Engineer: Which surface does this nanobody cover on its target, an AsnC family transcriptional regulator from Thermoprotei?

Target: MAKSAAIVLIQTEIGAESKVLDELYKIPEVKEAYVVYGTYDVVVKIEAEALEKIREIVTNHVRRLPDIRTTVTMIVVEERMKSSPSH

Starting binder: EVQLVESGGGVVQPGGSLRLSCAASGFTFSRYFMYWYRQAAGIERELIASITPLGRTDYVDSVKGRFTISRDNSENTMYLQMNSLRAEDTGLYYCAAFPAIWSDYDDDGGPMYWGQGTLVTVSS

In silico complex, binder last:
């Protein structure tokens, strides 16, 4: 069964970045998250069984967290993992 | 305004071929996942083929090897080439589109767009 993935860019209220990061990790479908410098404050990767599930997670779980101002969701179209070096 | 318009349906004998088209307008076609669904009488609509913005395809087992999804981003059109058609392929064929990127302000009403469908009848 193929899984779907998204990268979500989040702007938080000033100073809330670490709190938002902690809350994001309570969501089972969140796989990794980062506080970053730039236009957005937090970047999170979500994996789920289907694209509609990703939309549900963003709408009902991510956006409902306190101190989130805006989100942009980008569906992963192709993913490659860097393998361990050769033998 | 978003529109998806299917065409190319018709009546064909078993073993025959048809090519469906889906003409899209009102959105940036190259940034959308595109899908073909089909609906036989009395059955829920089923996904049968998908194609990503980068052209990667996927199929349900019942159509693998017989159907080919493709897209032409310069013409804003998706296609479904259907070969070796069987009676069980009879149904209403829909195109659908799902965006690869959206923001809070774009998310009103859900992201999946649908065409009206084109009828394929496979009969002797």
């Amino acid at each position: 069964m193929a899984k779907s993935a998204a990268i979500v860019l989040i702007q938080t209220e000033i100073g809330a970045e670490s709190k938002v990061l902690d809350e994001l990790y309570k969501i089972p479908e969140v796989k990794e998250a980062y506080v970053v410098y730039g236009t957005y404050d937090v970047v999170v990767k979500i994996e789920a069984e289907a694209l509609e599930k990703i939309r549900e997670i963003v709408t009902n779980h991510v956006r409902r967290l306190p101190d989130i101002r805006t989100t942009v969701t980008m569906i992963v179209v192709e993913e490659r993992m860097k393998s361990s070096p050769s033998h | 305004e978003v529109q998806l318009v299917e065409s190319g349906g018709g009546v064909v004998q078993p073993g025959g071929s048809l090519r469906l088209s889906c003409a899209a307008s009102g959105f940036t076609f190259s940034r959308y996942f595109m899908y073909w669904y089909r609906q036989a009488a009395g059955i829920e609509r089923e996904l049968i083929a998908s194609i990503t913005p980068l052209g990667r395809t996927d199929y349900v087992d019942s159509v693998k090897g017989r159907f080919t999804i493709s897209r032409d981003n310069s013409e804003n059109t998706m296609y479904l080439q259907m070969n070796s058609l069987r009676a069980e392929d009879t149904g209403l064929y829909y195109c659908a589109a799902f965006p690869a990127i959206w923001s809070d302000y774009d998310d009103d009403g859900g992201p999946m767009y649908w065409g009206q469908g084109t009828l394929v009848t496979v009969s002797s």

Analyst: It covers a strand, the loop after it and a nearby helix. Every structure and outcome here is computed; none of these binders has been made or assayed. Numbering is sequential along each chain, with no antibody scheme.

Engineer: Call the best design so far the parent. Substitutions are always in the binder, starting with D104P, D107P and P111R in CDR3. D104 forms a salt bridge with target R63 and hydrogen bonds with target T71, D107 has no stable contact, and P111 rests against target R55. Does this step strengthen the hold?

Analyst: No, predicted binding weakens, and the parent stays. The binder cannot be placed reliably. Proline has neither a negative charge nor a backbone NH, so it probably disrupts the bonds at 104.

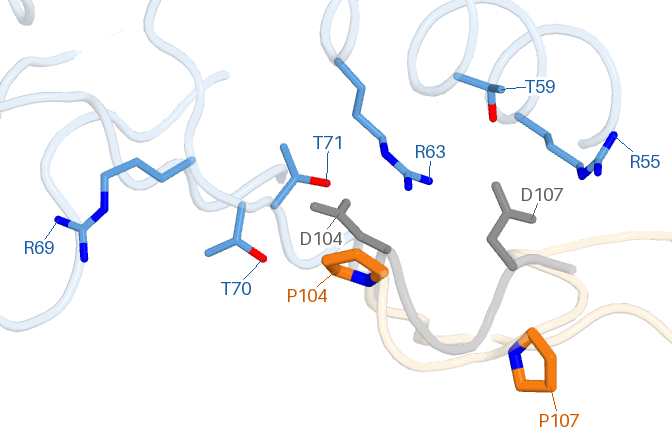
D104P and D107P near target R63 and T71, with old side chains gray, new ones orange and target residues blue. Dashes in these pictures mark polar contacts in a single prediction; a bond that most other predictions lack is treated as absent in the text.

Engineer: Evaluate F33R in CDR1 with A100I in CDR3. F33 lies against target L51, I75 and V77, and A100 pairs its backbone with target I75.

Analyst: This probably underperforms the parent and is dropped. No dependable bound structure emerges. Arginine would bring charge into a hydrophobic patch, though the branched isoleucine could also crowd the strand.

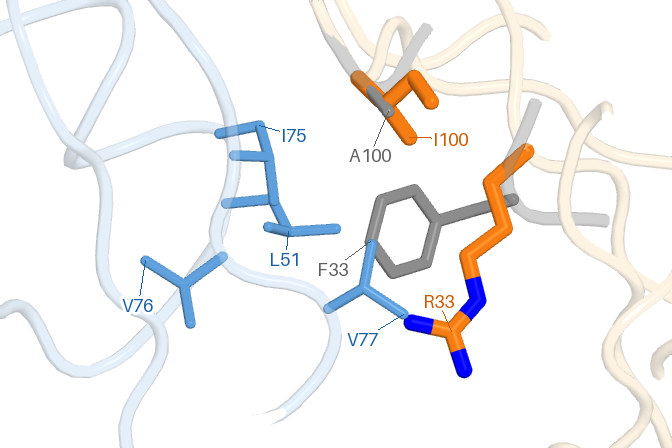
F33R and A100I beside target L51, I75 and V77.

Engineer: Take G55S in CDR2, with W102F and Y105G in CDR3. G55 has no regular partner, and Y105 grazes target T70. W102 contacts target R55, T73 and I75, pairing backbones with that threonine. True or false: binding changes very little.

Analyst: True, as predicted, so the parent stays. F102 keeps those contacts, while binder F98 gains target I75 and binder S103 gains target V72. A nonpolar ring seems able to stand in for tryptophan here.

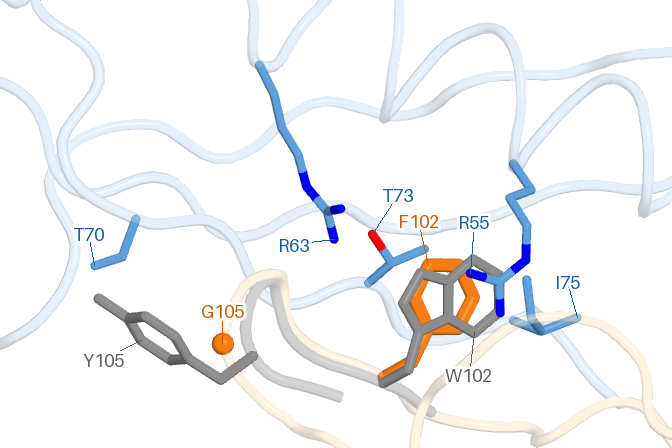
W102F and Y105G with target R55, T70, T73 and I75.

Engineer: Now L54Y in CDR2, with F98Y and S103G in CDR3. L54 meets target V77, F98 meets target L51, and S103 brushes target R63, T71 and V72. Is the hold stronger?

Analyst: No, it is predicted to weaken, and these are discarded. Without a trustworthy placement, the cause is uncertain. The tyrosines may bring hydroxyls against nonpolar side chains, or glycine may loosen the loop.

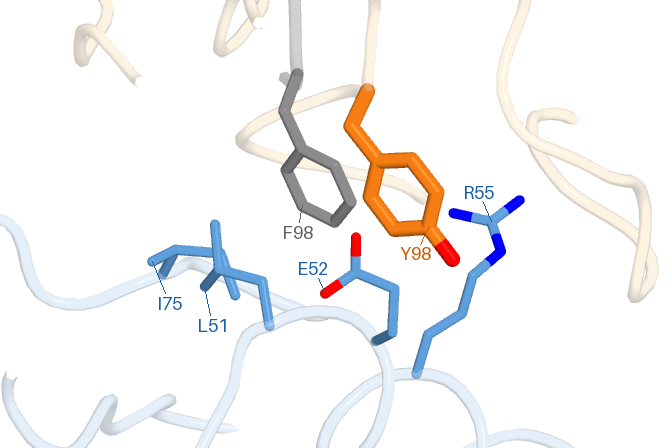
F98Y among target L51, E52, R55 and I75.

Engineer: How do I101V, D107P and P111R, all in CDR3, compare with the parent? I101 touches target V72 and M74, D107 has no lasting contact, and P111 leans on target R55.

Analyst: They probably outperform it, and all carry forward. V101 keeps target M74, P107 stays free, and R111 only skims target R55, so the contacts don't explain the gain. D107P and P111R also appear in the first step, which points to D104P as the likely trouble there.

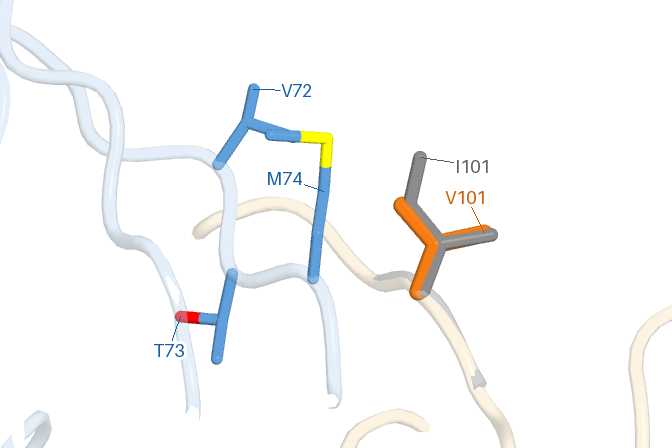
I101V beside target V72, T73 and M74.

Engineer: Next in CDR3 come V101Y, G110Q and M112N. V101 sits on target M74, the G110 backbone hydrogen bonds to target R55, and M112 grazes target E52. True or false: little changes.

Analyst: False; modelled binding deteriorates, and the parent stands. Y101 reaches target V72 and M74, Q110 adds a hydrogen bond to target R63, and N112 brushes target R55. These added contacts leave the decline unexplained.

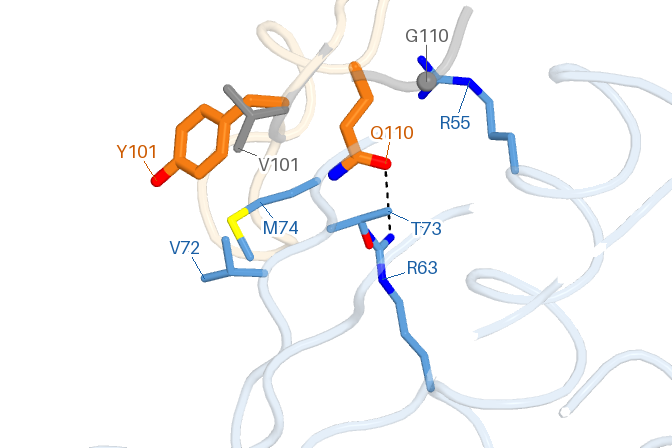
V101Y and G110Q with target R55, R63, V72 and M74.

Engineer: Do F98W and D104N tighten binding? In this parent, F98 contacts target L51 and I75, while D104 engages target R63, T70 and T71.

Analyst: No, binding is expected to weaken, so neither is kept. W98 has the same partners. N104 hydrogen bonds to the backbone of target R69 and T71 but loses the salt bridge, and binder G110 loses its bond to target R55. The missing charge is a plausible cause, though the larger ring may contribute.

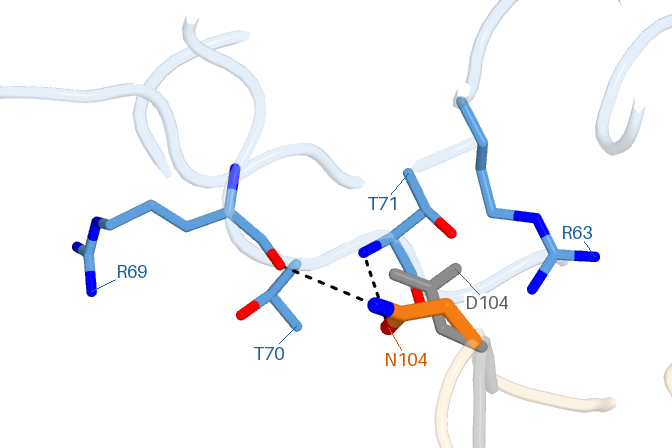
D104N near target R63, R69, T70 and T71.

Engineer: Assess W102Y, G109A and G110W in CDR3. W102 spans target R55, T73 and I75. G109 lightly touches that arginine, and the G110 backbone bonds to it.

Analyst: The variant probably falls far below the parent and is set aside. Its position on the target is unresolved. Replacing both glycines may restrict the loop, and tyrosine may suit the tryptophan's site poorly.

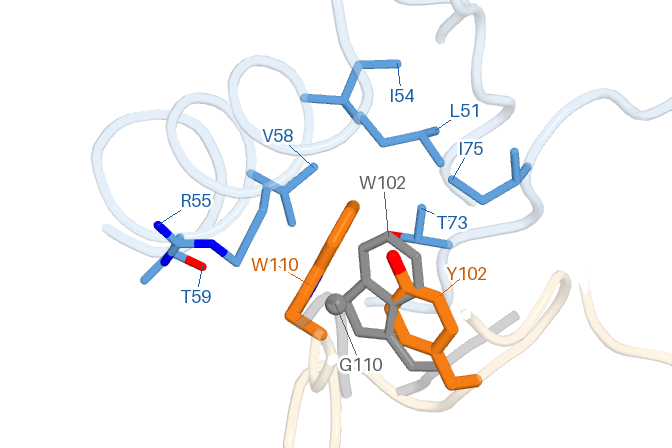
W102Y and G110W with target I54, R55, T73 and I75.

Engineer: Consider S103N and D104P. S103 skims target T71 and V72, and D104 bonds to target R63 and T71. True or false: binding hardly moves.

Analyst: False; predicted binding deteriorates sharply, and the parent remains. There is no reliable complex to inspect. As before, proline likely disrupts both strand pairing and the salt bridge, although S103N may share the blame.

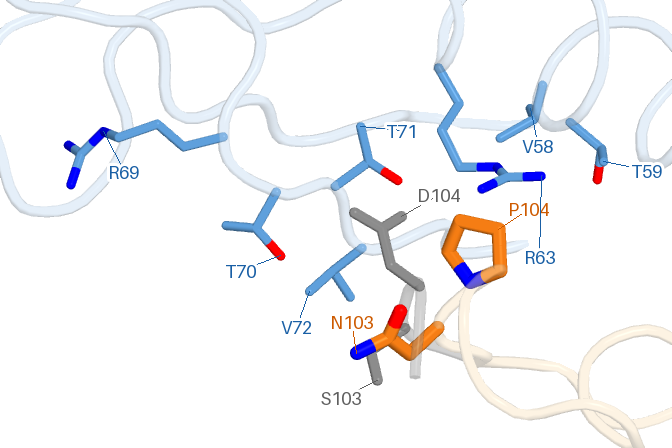
S103N and D104P near target R63, T71 and V72.

Engineer: What about Y35I in CDR1, R56K in CDR2 and D108R in CDR3? Y35 grazes target L51. R56 forms a salt bridge with target E78 but lies near target R80, and D108 has no stable partner. Does the hold strengthen?

Analyst: Yes, in the prediction, and this becomes the parent. I35 still grazes target L51, while K56 and R108 make no consistent contact. Binder W102 gains target I54. Binder R111 settles against target R55 despite their like charges, and binder G110 loses its bond there. Better seating of W102 or less repulsion from target R80 might help, but no single substitution can be credited.

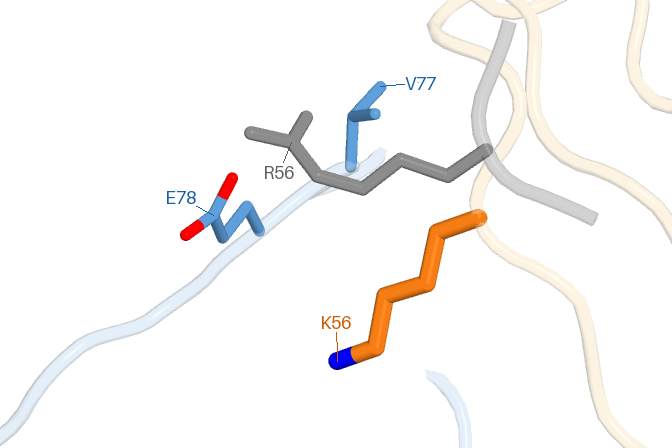
R56K beside target V77 and E78.

Engineer: Weigh K56R, D104R and G110D against that parent. K56 has no persistent contact, D104 pairs with target R63 and T71, and G110 brushes target R55.

Analyst: They probably underperform it by a wide margin and are dropped. No credible placement results. R104 would face target R63 with a like charge, plausibly turning attraction into repulsion.

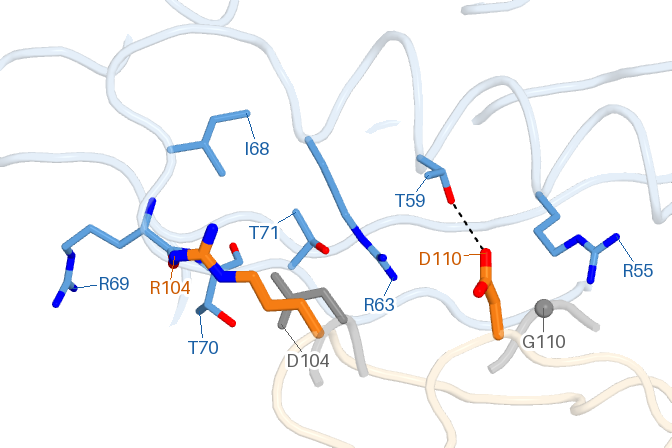
D104R and G110D with target R55, R63 and T71.

Engineer: Now Y59D in CDR2, with W102Y and G110S. Y59 just reaches target M1, W102 nestles against target I54, R55, T73 and I75, and G110 skims target R55. True or false: the effect is small.

Analyst: False; computed binding deteriorates greatly, so the parent stays. D59 still grazes target M1 and S110 bonds to target R55, but binder G109 and R111 lose that arginine. Y102 retains only target T73, suggesting that lost packing at 102 is costly.

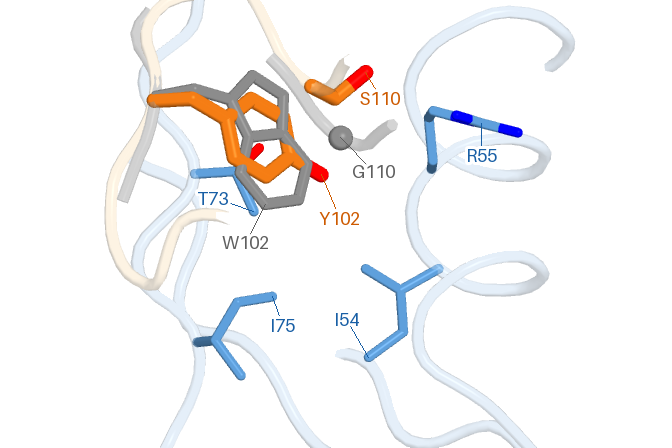
W102Y and G110S among target I54, R55, T73 and I75.

Engineer: Do G55S, S103D and Y105D improve the grip? G55 is free, S103 lightly touches target T71 and V72, and Y105 rests on target T70.

Analyst: No, predicted binding stays roughly where it is, and the parent is retained. S55 remains free, D103 keeps the light contacts, and D105 trades packing for a salt bridge with target R63. Binder D104 shifts from target T70 toward target V58 and T73. The gains and losses may cancel.

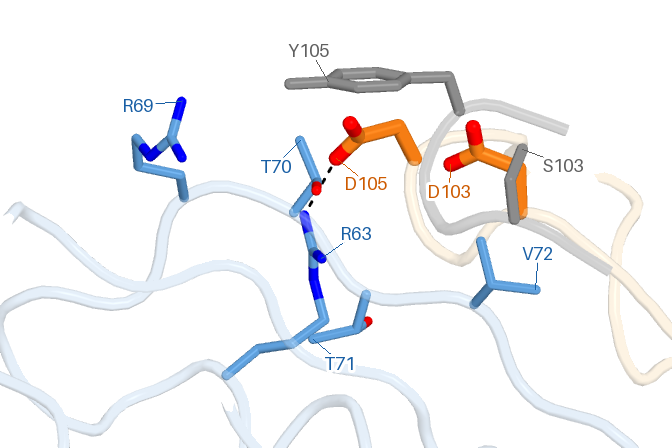
S103D and Y105D near target R63, T70, T71 and V72.

Engineer: Evaluate F33N with M112Y. F33 covers target L51, I75 and V77, and M112 lies against target E52.

Analyst: The pair probably does far worse than the parent and is discarded. Y112 adds target L51, but N33 merely brushes target I75, and binder P53 and L54 both lose target V77. A small polar side chain likely leaves this hydrophobic patch uncovered and CDR2 unsupported.

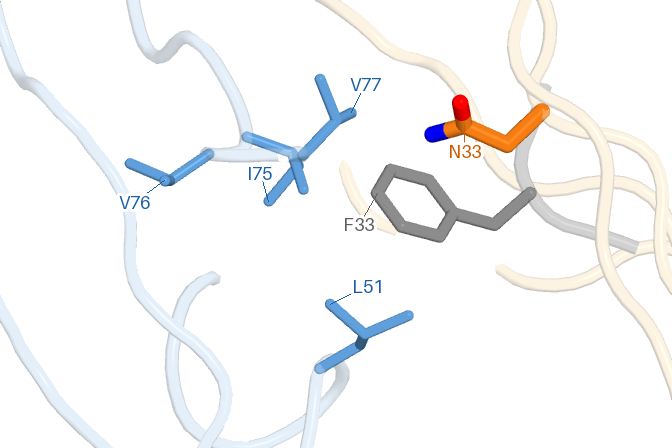
F33N beside target L51, I75 and V77.

Engineer: Take R31G in CDR1 with G55S. Neither old residue touches the target consistently. True or false: binding is nearly unchanged.

Analyst: False; predicted binding improves, and both carry forward. Neither new residue has a stable contact either, so the interface offers no direct explanation. An effect on loop shape or overall charge is possible.

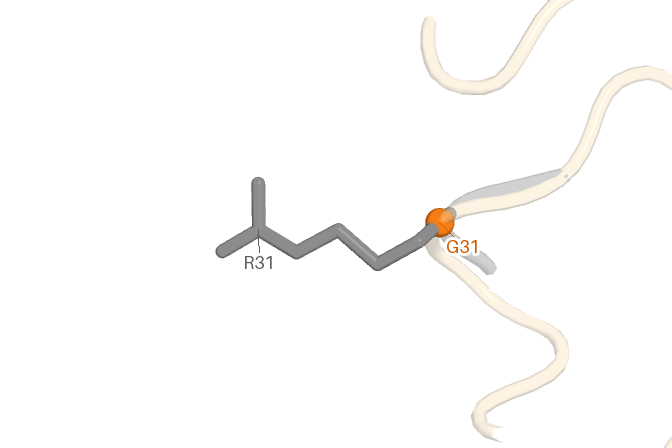
R31G, with no target residue close enough to be drawn.

Engineer: Do W102Y, G110Q and M112L strengthen the hold? W102 contacts target I54, R55, T73 and I75, G110 grazes target R55, and M112 meets target E52.

Analyst: No, modelled binding gets much weaker, and the parent stands. The Q110 backbone bonds to target R55 and L112 keeps target E52, but Y102 again holds only target T73. Binder D104 also loses a backbone bond to target R63. Since phenylalanine keeps the packing in an earlier parent, tyrosine's hydroxyl may be the problem, although W102Y always comes with a substitution at 110.

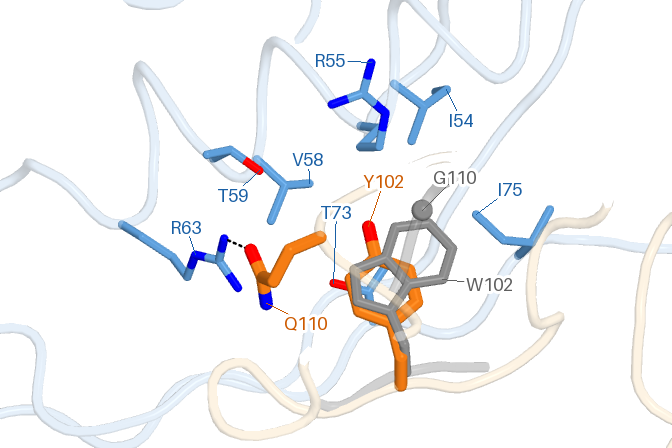
W102Y and G110Q with target I54, R55, R63, T73 and I75.

Engineer: Which design is best overall?

Analyst: The one carrying R31G, Y35I, G55S, R56K, I101V, D107P, D108R and P111R. It is predicted to bind far better than the start, with a confidently modelled interface.

Final binder: EVQLVESGGGVVQPGGSLRLSCAASGFTFSGYFMIWYRQAAGIERELIASITPLSKTDYVDSVKGRFTISRDNSENTMYLQMNSLRAEDTGLYYCAAFPAVWSDYDPRGGRMYWGQGTLVTVSS

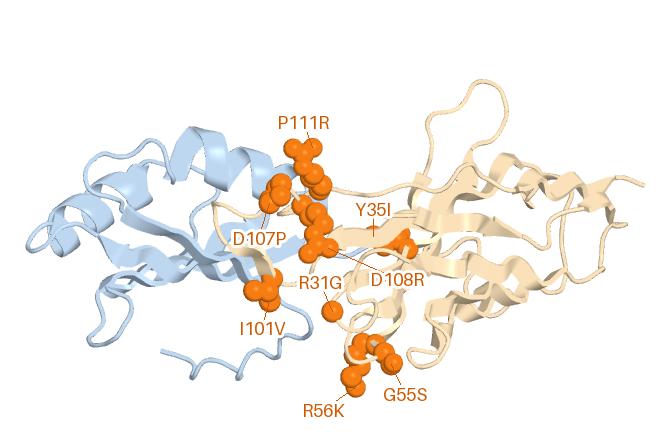
The whole final complex, with the target pale blue, the binder pale orange and side chains that differ from the start as orange spheres.

Engineer: So what does this target want from a binder?

Analyst: The predictions favor a CDR3 running along the target strand, with binder A100, W102 and D104 pairing backbones with target I75, T73 and T71. Position 102 suits a large hydrophobic ring, and 104 suits aspartate near target R63. Binder F33 and F98 cover the nonpolar patch around target L51, I75 and V77, helped by binder P53 and L54, while a compact valine at 101 suffices against target M74.

The predicted gains keep this core and mostly alter its surroundings, and extra contacts alone do not ensure improvement. Because the substitutions come in groups, the cautions are inferences: avoid polar or charged residues at 33, tyrosine at 102, replacing the glycine at 110, and proline, asparagine or arginine at 104.